# Editing a nanobody against NsrR

The target is the HTH-type transcriptional repressor NsrR from Eubacteriales.

Target sequence: MLISRQSDYAVRVVRALSDMQIHSAVEIESRENVTVAFSYKILKKLEKAGIVNAIRGANGGYKLSKGCNEFTLFDIISAVDDDFIINECMHDGYICNSRCDSECLVHKELCRIQSVLINELKSKTMAEVLEWR

Starting nanobody, numbered sequentially along the chain: QVQLVESGGGLVQAGGSLRLSCAASGFTDGDYNTWWYRQAPGKEREWVAAIYYDTGRTWYADSVKGRFTISRDNAKNTVYLQMNSLKPEDTAVYYCNVDKKVSDGEYESYWGQGTQVTVSA

Here is the predicted structure of the unmutated complex.
């Protein structure tokens, strides 16, 4: 599977918050069937990426820090999945430098395919993704 | 103590206009985003518009795009929602909301008491 379990559940967590309301991890579990413990792990990463805010107090919880028209699937996936999004092949001047001969030809093709995938993940805002039209 | 007071609601005929205000008090000078929400009887509260303090960037729900404009007067510490071309489905109690940063990644959320907007056919 190309998309990790953390990335799949991170998209679900964002969907639960897409009404721009404050929700607890318990409410997220109820809405999206993501356990409270797993939600906390994901929410911590999304907070560090600036996608969610933690709201203090008895009526606290979590809320999106920006509108769904301001970020993409790529932003969510890169917040929670280090292996998928942080690929050195995508950096100018750092692609397979020690083996850029014939041994790098398959790696170059995989880098091209990775680039196409990333561009597709960036092509729509989450507002567009969550609106089936 | 931090308080948000909405005003400017009322009764208006379809096609008319209203301007809502959200006056903030008790804030020490600081950056905060302001969000407008509305809730019609028997419905869930829905988001309407937002303005970022830092950039002045604005966002709107699809249902109000092109009709509503959010703006900010920093000198008065007040955010406005200009509502034009009002429709009966815009009838709701309108709330402003501010998230004040407490620490890195952690916020306190403040809400006004709401102002009623009624749009007659």
């Amino acid at each position: 599977m190309l998309i990790s379990r953390q990335s799949d559940y991170a998209v679900r967590v964002v969907r639960a918050l897409s009404d721009m309301q404050i929700h607890s991890a318990v409410e997220i579990e109820s809405r999206e069937n993501v356990t409270v413990a797993f939600s906390y792990k994901i929410l911590k990463k999304l907070e560090k990426a600036g996608i969610v805010n933690a709201i203090r107090g008895a009526n606290g919880g979590y809320k999106l820090s920006k509108g769904c028209n301001e970020f993409t699937l790529f932003d969510i996936i890169s917040a929670v999945d280090d292996d998928f999004i942080i690929n050195e092949c995508m950096h100018d001047g750092y692609i397979c430098n020690s083996r850029c001969d014939s041994e790098c030809l398959v790696h170059k093709e995989l880098c091209r395919i990775q680039s196409v995938l990333i561009n597709e993940l960036k092509s729509k805002t989450m507002a567009e993704v969550l609106e089936w039209r | 103590q931090v308080q948000l007071v909405e005003s400017g609601g009322g009764l208006v005929q379809a096609g008319g206009s209203l301007r809502l205000s959200c006056a903030a008090s008790g804030f020490t000078d600081g950056d905060y985003n302001t969000w407008w929400y509305r809730q019609a009887p028997g419905k869930e509260r829905e988001w309407v518009a937002a303005i970022y303090y830092d950039t002045g960037r604005t966002w709107y729900a699809d249902s109000v795009k092109g009709r509503f404009t959010i703006s900010r007067d920093n000198a008065k510490n007040t955010v406005y929602l200009q509502m034009n071309s009002l429709k009966p489905e815009d009838t709701a109690v309108y709330y402003c909301n501010v998230d004040k940063k407490v620490s890195d990644g952690e916020y306190e959320s403040y809400w006004g008491q709401g102002t009623q907007v009624t749009v007659s056919a």

Every structure and outcome here was predicted by computation, and none was measured.

## Candidate 1

The binder's CDR3 received N to D at position 97 and Y to L at position 107. Predicted affinity fell sharply, and the complex could not be modelled reliably. N97 had hydrogen-bonded to target K63, while Y107 had rested against target N53 and made backbone hydrogen bonds with A54 and R56. Either edit could have been responsible.

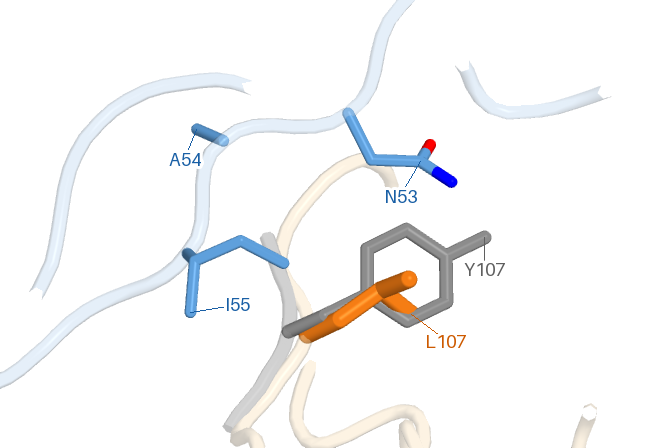
Y to L at position 107 near target N53, A54 and I55, with old side chains gray, new ones orange and target residues blue. In every panel, a dashed line is a polar contact in that particular model; the text goes by what most predictions agree on, which may be fewer bonds.

## Candidate 2

This candidate combined W to L at position 59 in CDR2, Y to F at position 107 and E to P at position 108. The predicted effect was strongly negative, with no dependable placement. The original residues had contacted target N69, N53 and R56, respectively. Proline restricts the backbone and may have disturbed the neighboring hydrogen bonds, though its effect was not isolated.

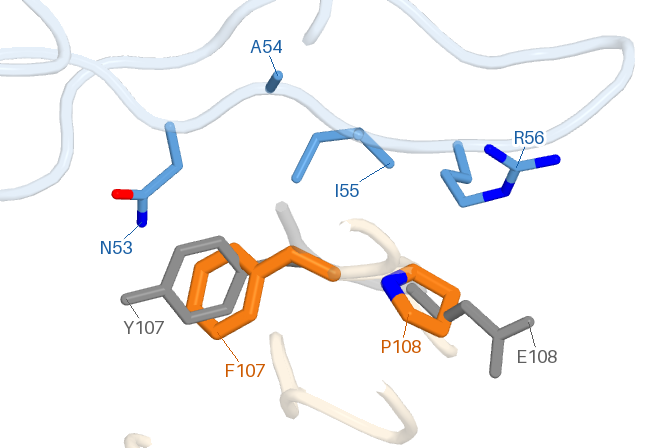
Y to F at position 107 and E to P at position 108, overlaid on the earlier pose, with target N53 through R56.

## Candidate 3

A lone CDR3 edit, E to I at position 106, was predicted to be beneficial and became the baseline. Isoleucine still lay against target R56, and the salt bridge to that arginine passed from binder E106 to E108. Binder R57 lost its packing against target E70. Arginine has a hydrocarbon stem beneath its charged tip, so a nonpolar contact beside an acid plausibly suited R56.

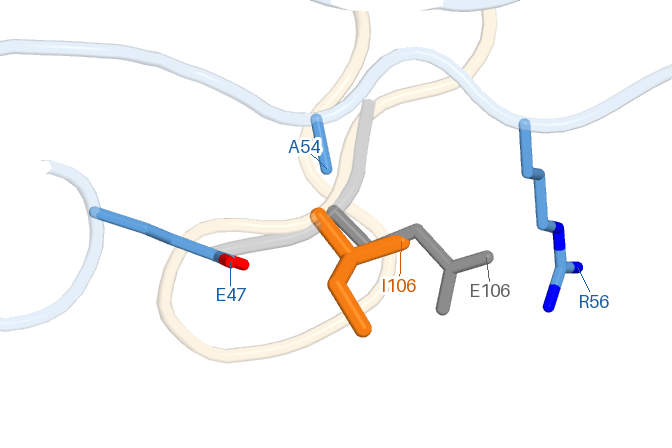
E to I at position 106, with target E47, A54 and R56.

## Candidate 4

Pairing R to Y at position 57 with Y to D at position 107 was computed to be highly unfavorable. No trustworthy binding arrangement emerged. The edits removed both the CDR2 charge that paired with target E70 and the ring that covered target N53, and either loss might have mattered.

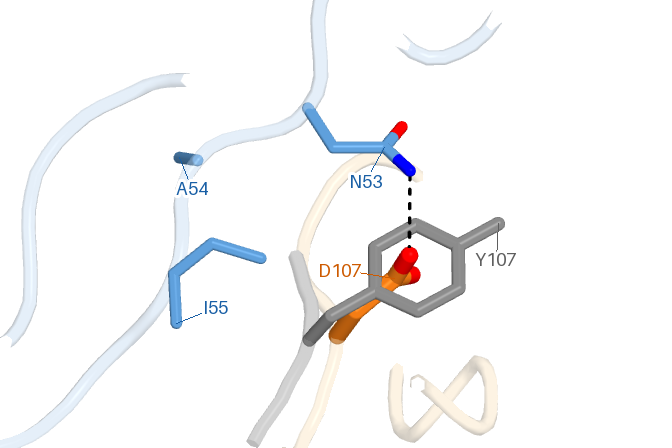
Y to D at position 107, with target N53, A54 and I55.

## Candidate 5

With V to P at position 102, Y to F at position 107 and E to R at position 108, predicted affinity fell. The binder adopted another pose, in which F107 met target R133 and the other edited residues had no persistent partner. V102 and E108 had both engaged target R56, where a new positive charge may have been repelled.

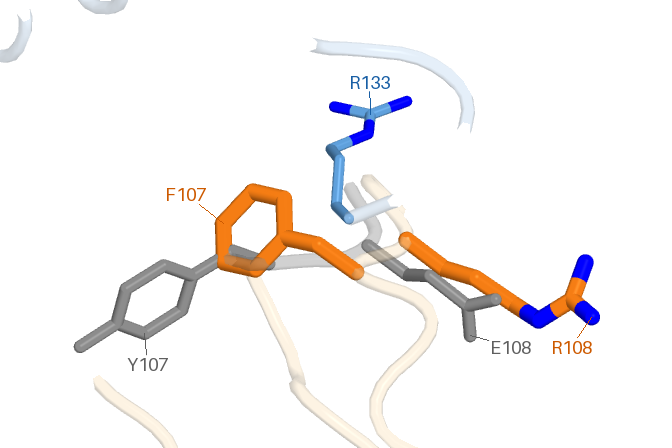
Y to F at position 107 and E to R at position 108 near target R133, with the old binder overlaid on the new pose.

## Candidate 6

CDR3 took V to Q at position 102, E to D at position 108 and S to F at position 109. The combination was predicted to be severely deleterious and left the binder's placement uncertain. A polar residue and a shorter acid may have served target R56 poorly. Alternatively, phenylalanine may have been too bulky where serine had grazed target I22 and I55.

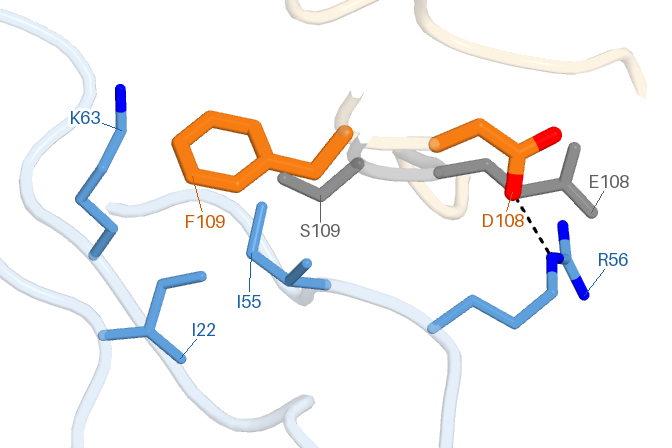
S to F at position 109 and E to D at position 108, with target I22, I55, R56 and K63.

## Candidate 7

The edit S to G at position 109 had a negative predicted effect. The faint contact with target I55 remained, but that with I22 disappeared, and binder E108 stopped packing against target R56. Glycine's flexibility may have loosened this end of CDR3.

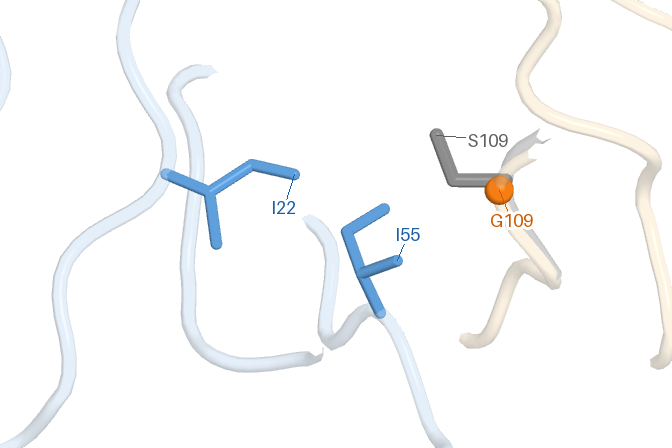
S to G at position 109, with target I22 and I55.

## Candidate 8

Y to F at position 52, together with G to N at position 105, was computed to be unfavorable. F52 made fuller contact with target S65, and binder R45 gained a hydrogen bond to target Q21. N105 leaned on target E47 but lacked glycine's backbone hydrogen bond with A54. That loss may have outweighed the gains, since glycine permits backbone shapes that other residues adopt less easily.

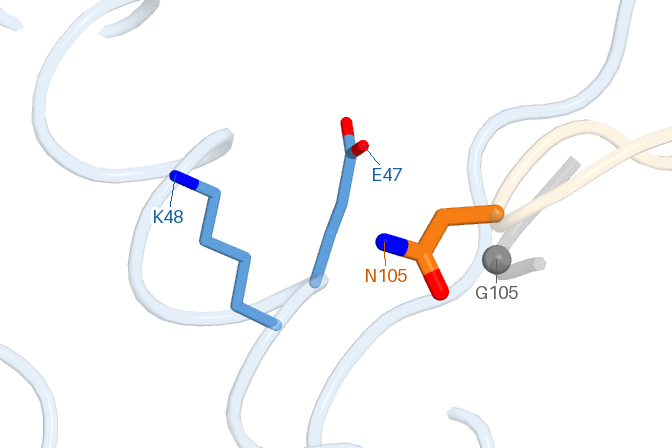
G to N at position 105, with target E47 and K48.

## Candidate 9

The edits were D to Q at position 99, V to W at position 102 and D to N at position 104. Predicted affinity fell, and the pose changed. D99's salt bridge with target K63 gave way to a glancing contact between Q99 and target R31. Positions 102 and 104 lost touch with target R56 and E47. Neutralizing D99 may have removed an anchor, though the other edits could also have contributed.

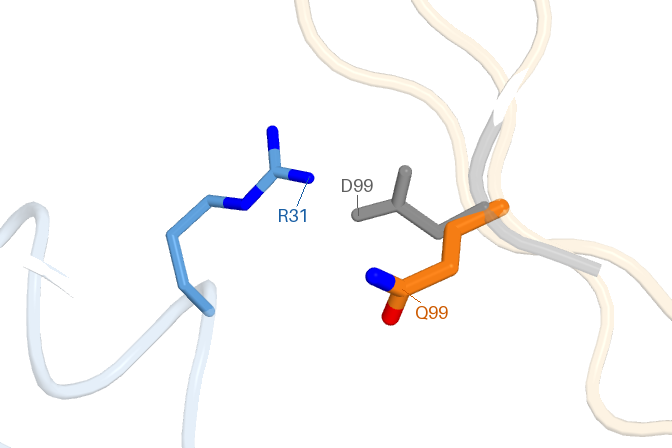
D to Q at position 99 near target R31, with the old binder overlaid on the new pose.

## Candidate 10

D to K at position 31 and W to M at position 59 were predicted to be beneficial together, and both entered the baseline. Position 31, in CDR1, had no lasting target contact in either form. W59 had lain against target E70, whereas M59 nestled against M20, K66 and G67, and binder Y52 gained a hydrogen bond to the target's S65 backbone. Flexible methionine plausibly fitted these loops better than a rigid ring, although the charge reversal may also have helped.

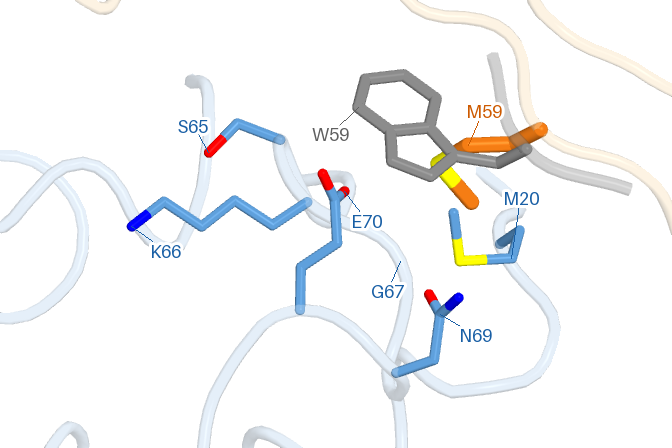
W to M at position 59, with target M20, S65, K66, G67, N69 and E70.

## Candidate 11

For S to R at position 103, the predicted effect was strongly negative. Serine had made no consistent target contact, and arginine only brushed target W132, outside the usual site. The contacts did not explain so large a decline.

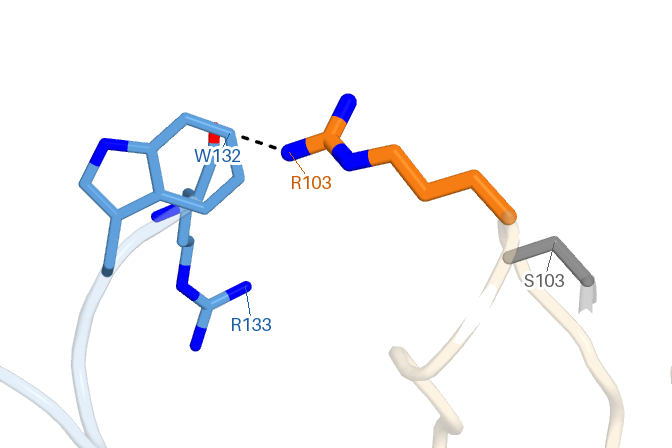
S to R at position 103 near target W132 and R133, with the old binder overlaid on the new pose.

## Candidate 12

After D to L at position 99 and I to E at position 106, predicted affinity fell steeply and no convincing complex formed. Leucine could not replace D99's salt bridge with target K63, and glutamate undid the earlier gain beside target R56. Both edits probably contributed.

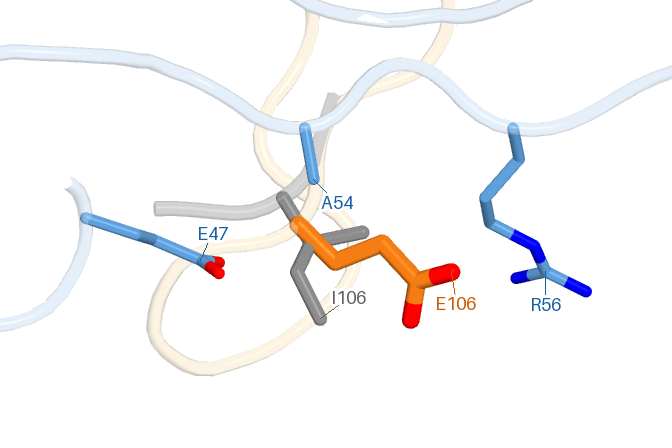
I to E at position 106, with target E47, A54 and R56.

## Candidate 13

This candidate carried R to T at position 57, I to V at position 106 and Y to H at position 107. It was computed to be unfavorable. V106 still contacted target R56, and H107 kept tyrosine's contacts while adding a hydrogen bond to target N53. T57 reached target E70 through a hydrogen bond instead of a salt bridge, so the lost charge pairing was a plausible cause.

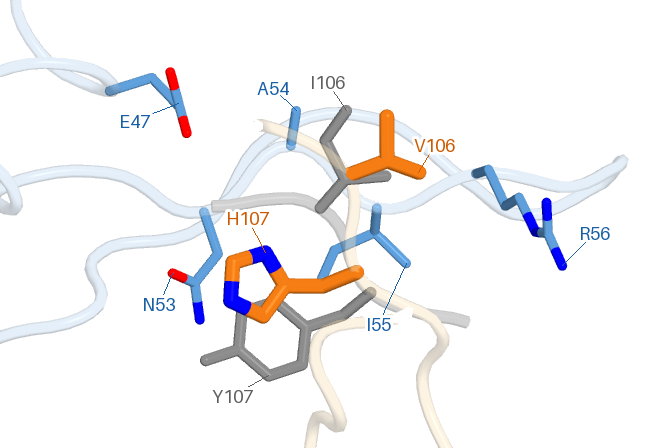
Y to H at position 107 and I to V at position 106, with target E47 and N53 through R56.

## Candidate 14

M to W at position 59, V to I at position 102 and I to E at position 106 were jointly predicted to be strongly deleterious. W59 sat against target N69, abandoning methionine's contacts, and binder Y52 shifted its hydrogen bond from target S65 to G67. E106 lay against target R56 without a salt bridge, I102 only skimmed it, and binder E108 let go of it. The two reversions seemed to unsettle both CDR2 and CDR3.

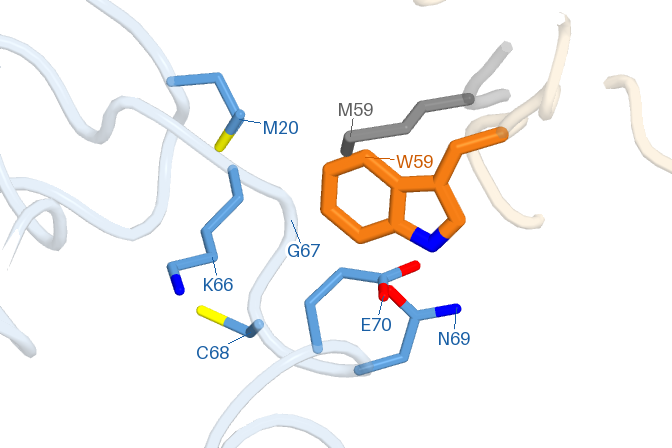
M to W at position 59, with target M20 and K66 through E70.

## Candidate 15

With K to H at position 100, V to I at position 102 and I to V at position 106, predicted affinity rose, and this became the baseline. Position 100 still had no stable partner. I102 maintained contact with target R56, while the smaller V106 only lightly touched E47, A54 and R56. Binder E108 lost its packing on R56, and binder D62 no longer sat near the like-charged target E131. Reduced repulsion may have helped, but the contacts singled out no edit.

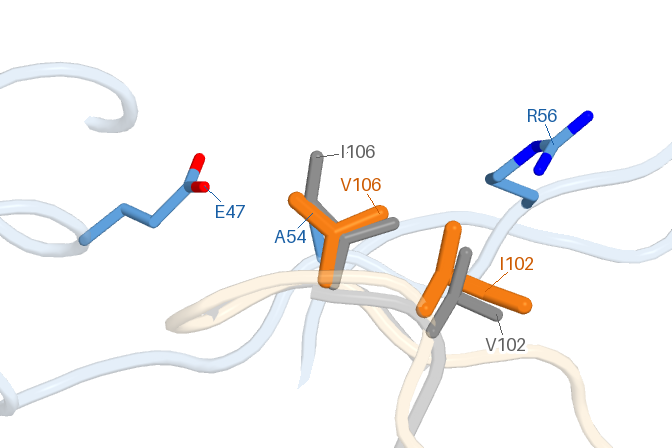
I to V at position 106 and V to I at position 102, with target E47, A54 and R56.

## Candidate 16

The predicted effect of R to M at position 57 with N to S at position 97 was negative. R57 had bonded to the target's S65 backbone and paired with E70, whereas methionine merely grazed E70. The shorter S97 lost the hydrogen bond to target K63. Binder Y37 gained one to that lysine, apparently without compensating.

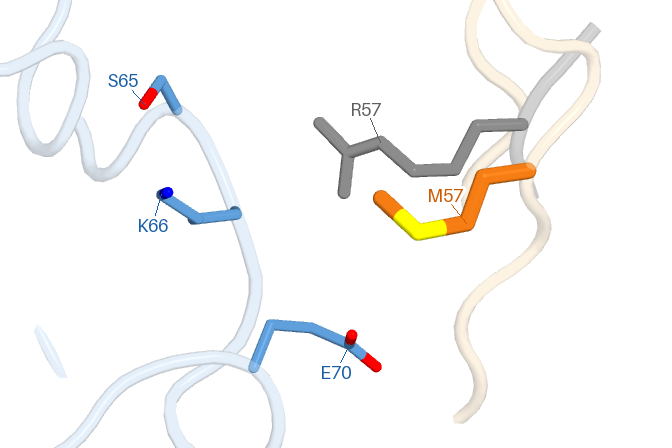
R to M at position 57, with target S65, K66 and E70.

## What the predictions favored

Candidate 15 was the best design, with K31, M59, H100, I102 and V106 carried forward. It was predicted to bind far better than the starting nanobody, and its interface was modelled with moderate confidence.

Final sequence: QVQLVESGGGLVQAGGSLRLSCAASGFTDGKYNTWWYRQAPGKEREWVAAIYYDTGRTMYADSVKGRFTISRDNAKNTVYLQMNSLKPEDTAVYYCNVDHKISDGVYESYWGQGTQVTVSA

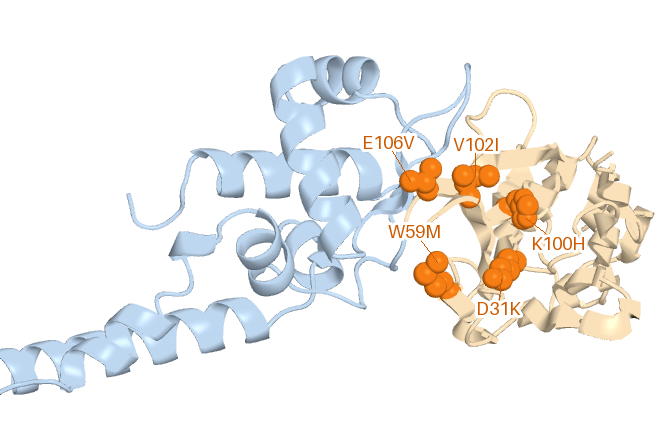
The final complex, with the target pale blue, the binder pale orange and side chains differing from the start as orange spheres.

Around target M20 and Q21, the models placed binder W35, Y37, R45 and W47, none of which was varied. Beside target M20 and K66, the predictions favored flexible, nonpolar M59 over tryptophan. They also favored complementary polar partners: binder D99 and N97 for target K63, and binder R57 for target E70, with Y52 and R57 bonding to the S65 backbone.

Along target N53 to R56, the favored CDR3 kept the backbone hydrogen bonds of G105 and Y107 and offered branched nonpolar side chains at positions 102 and 106. The predictions argued against glutamate at 106, arginine at 103 and glycine at 109. Candidates that replaced Y107 or E108, or removed the charge at 57 or 99, also had lower predicted affinity, although those edits were only ever tested alongside others.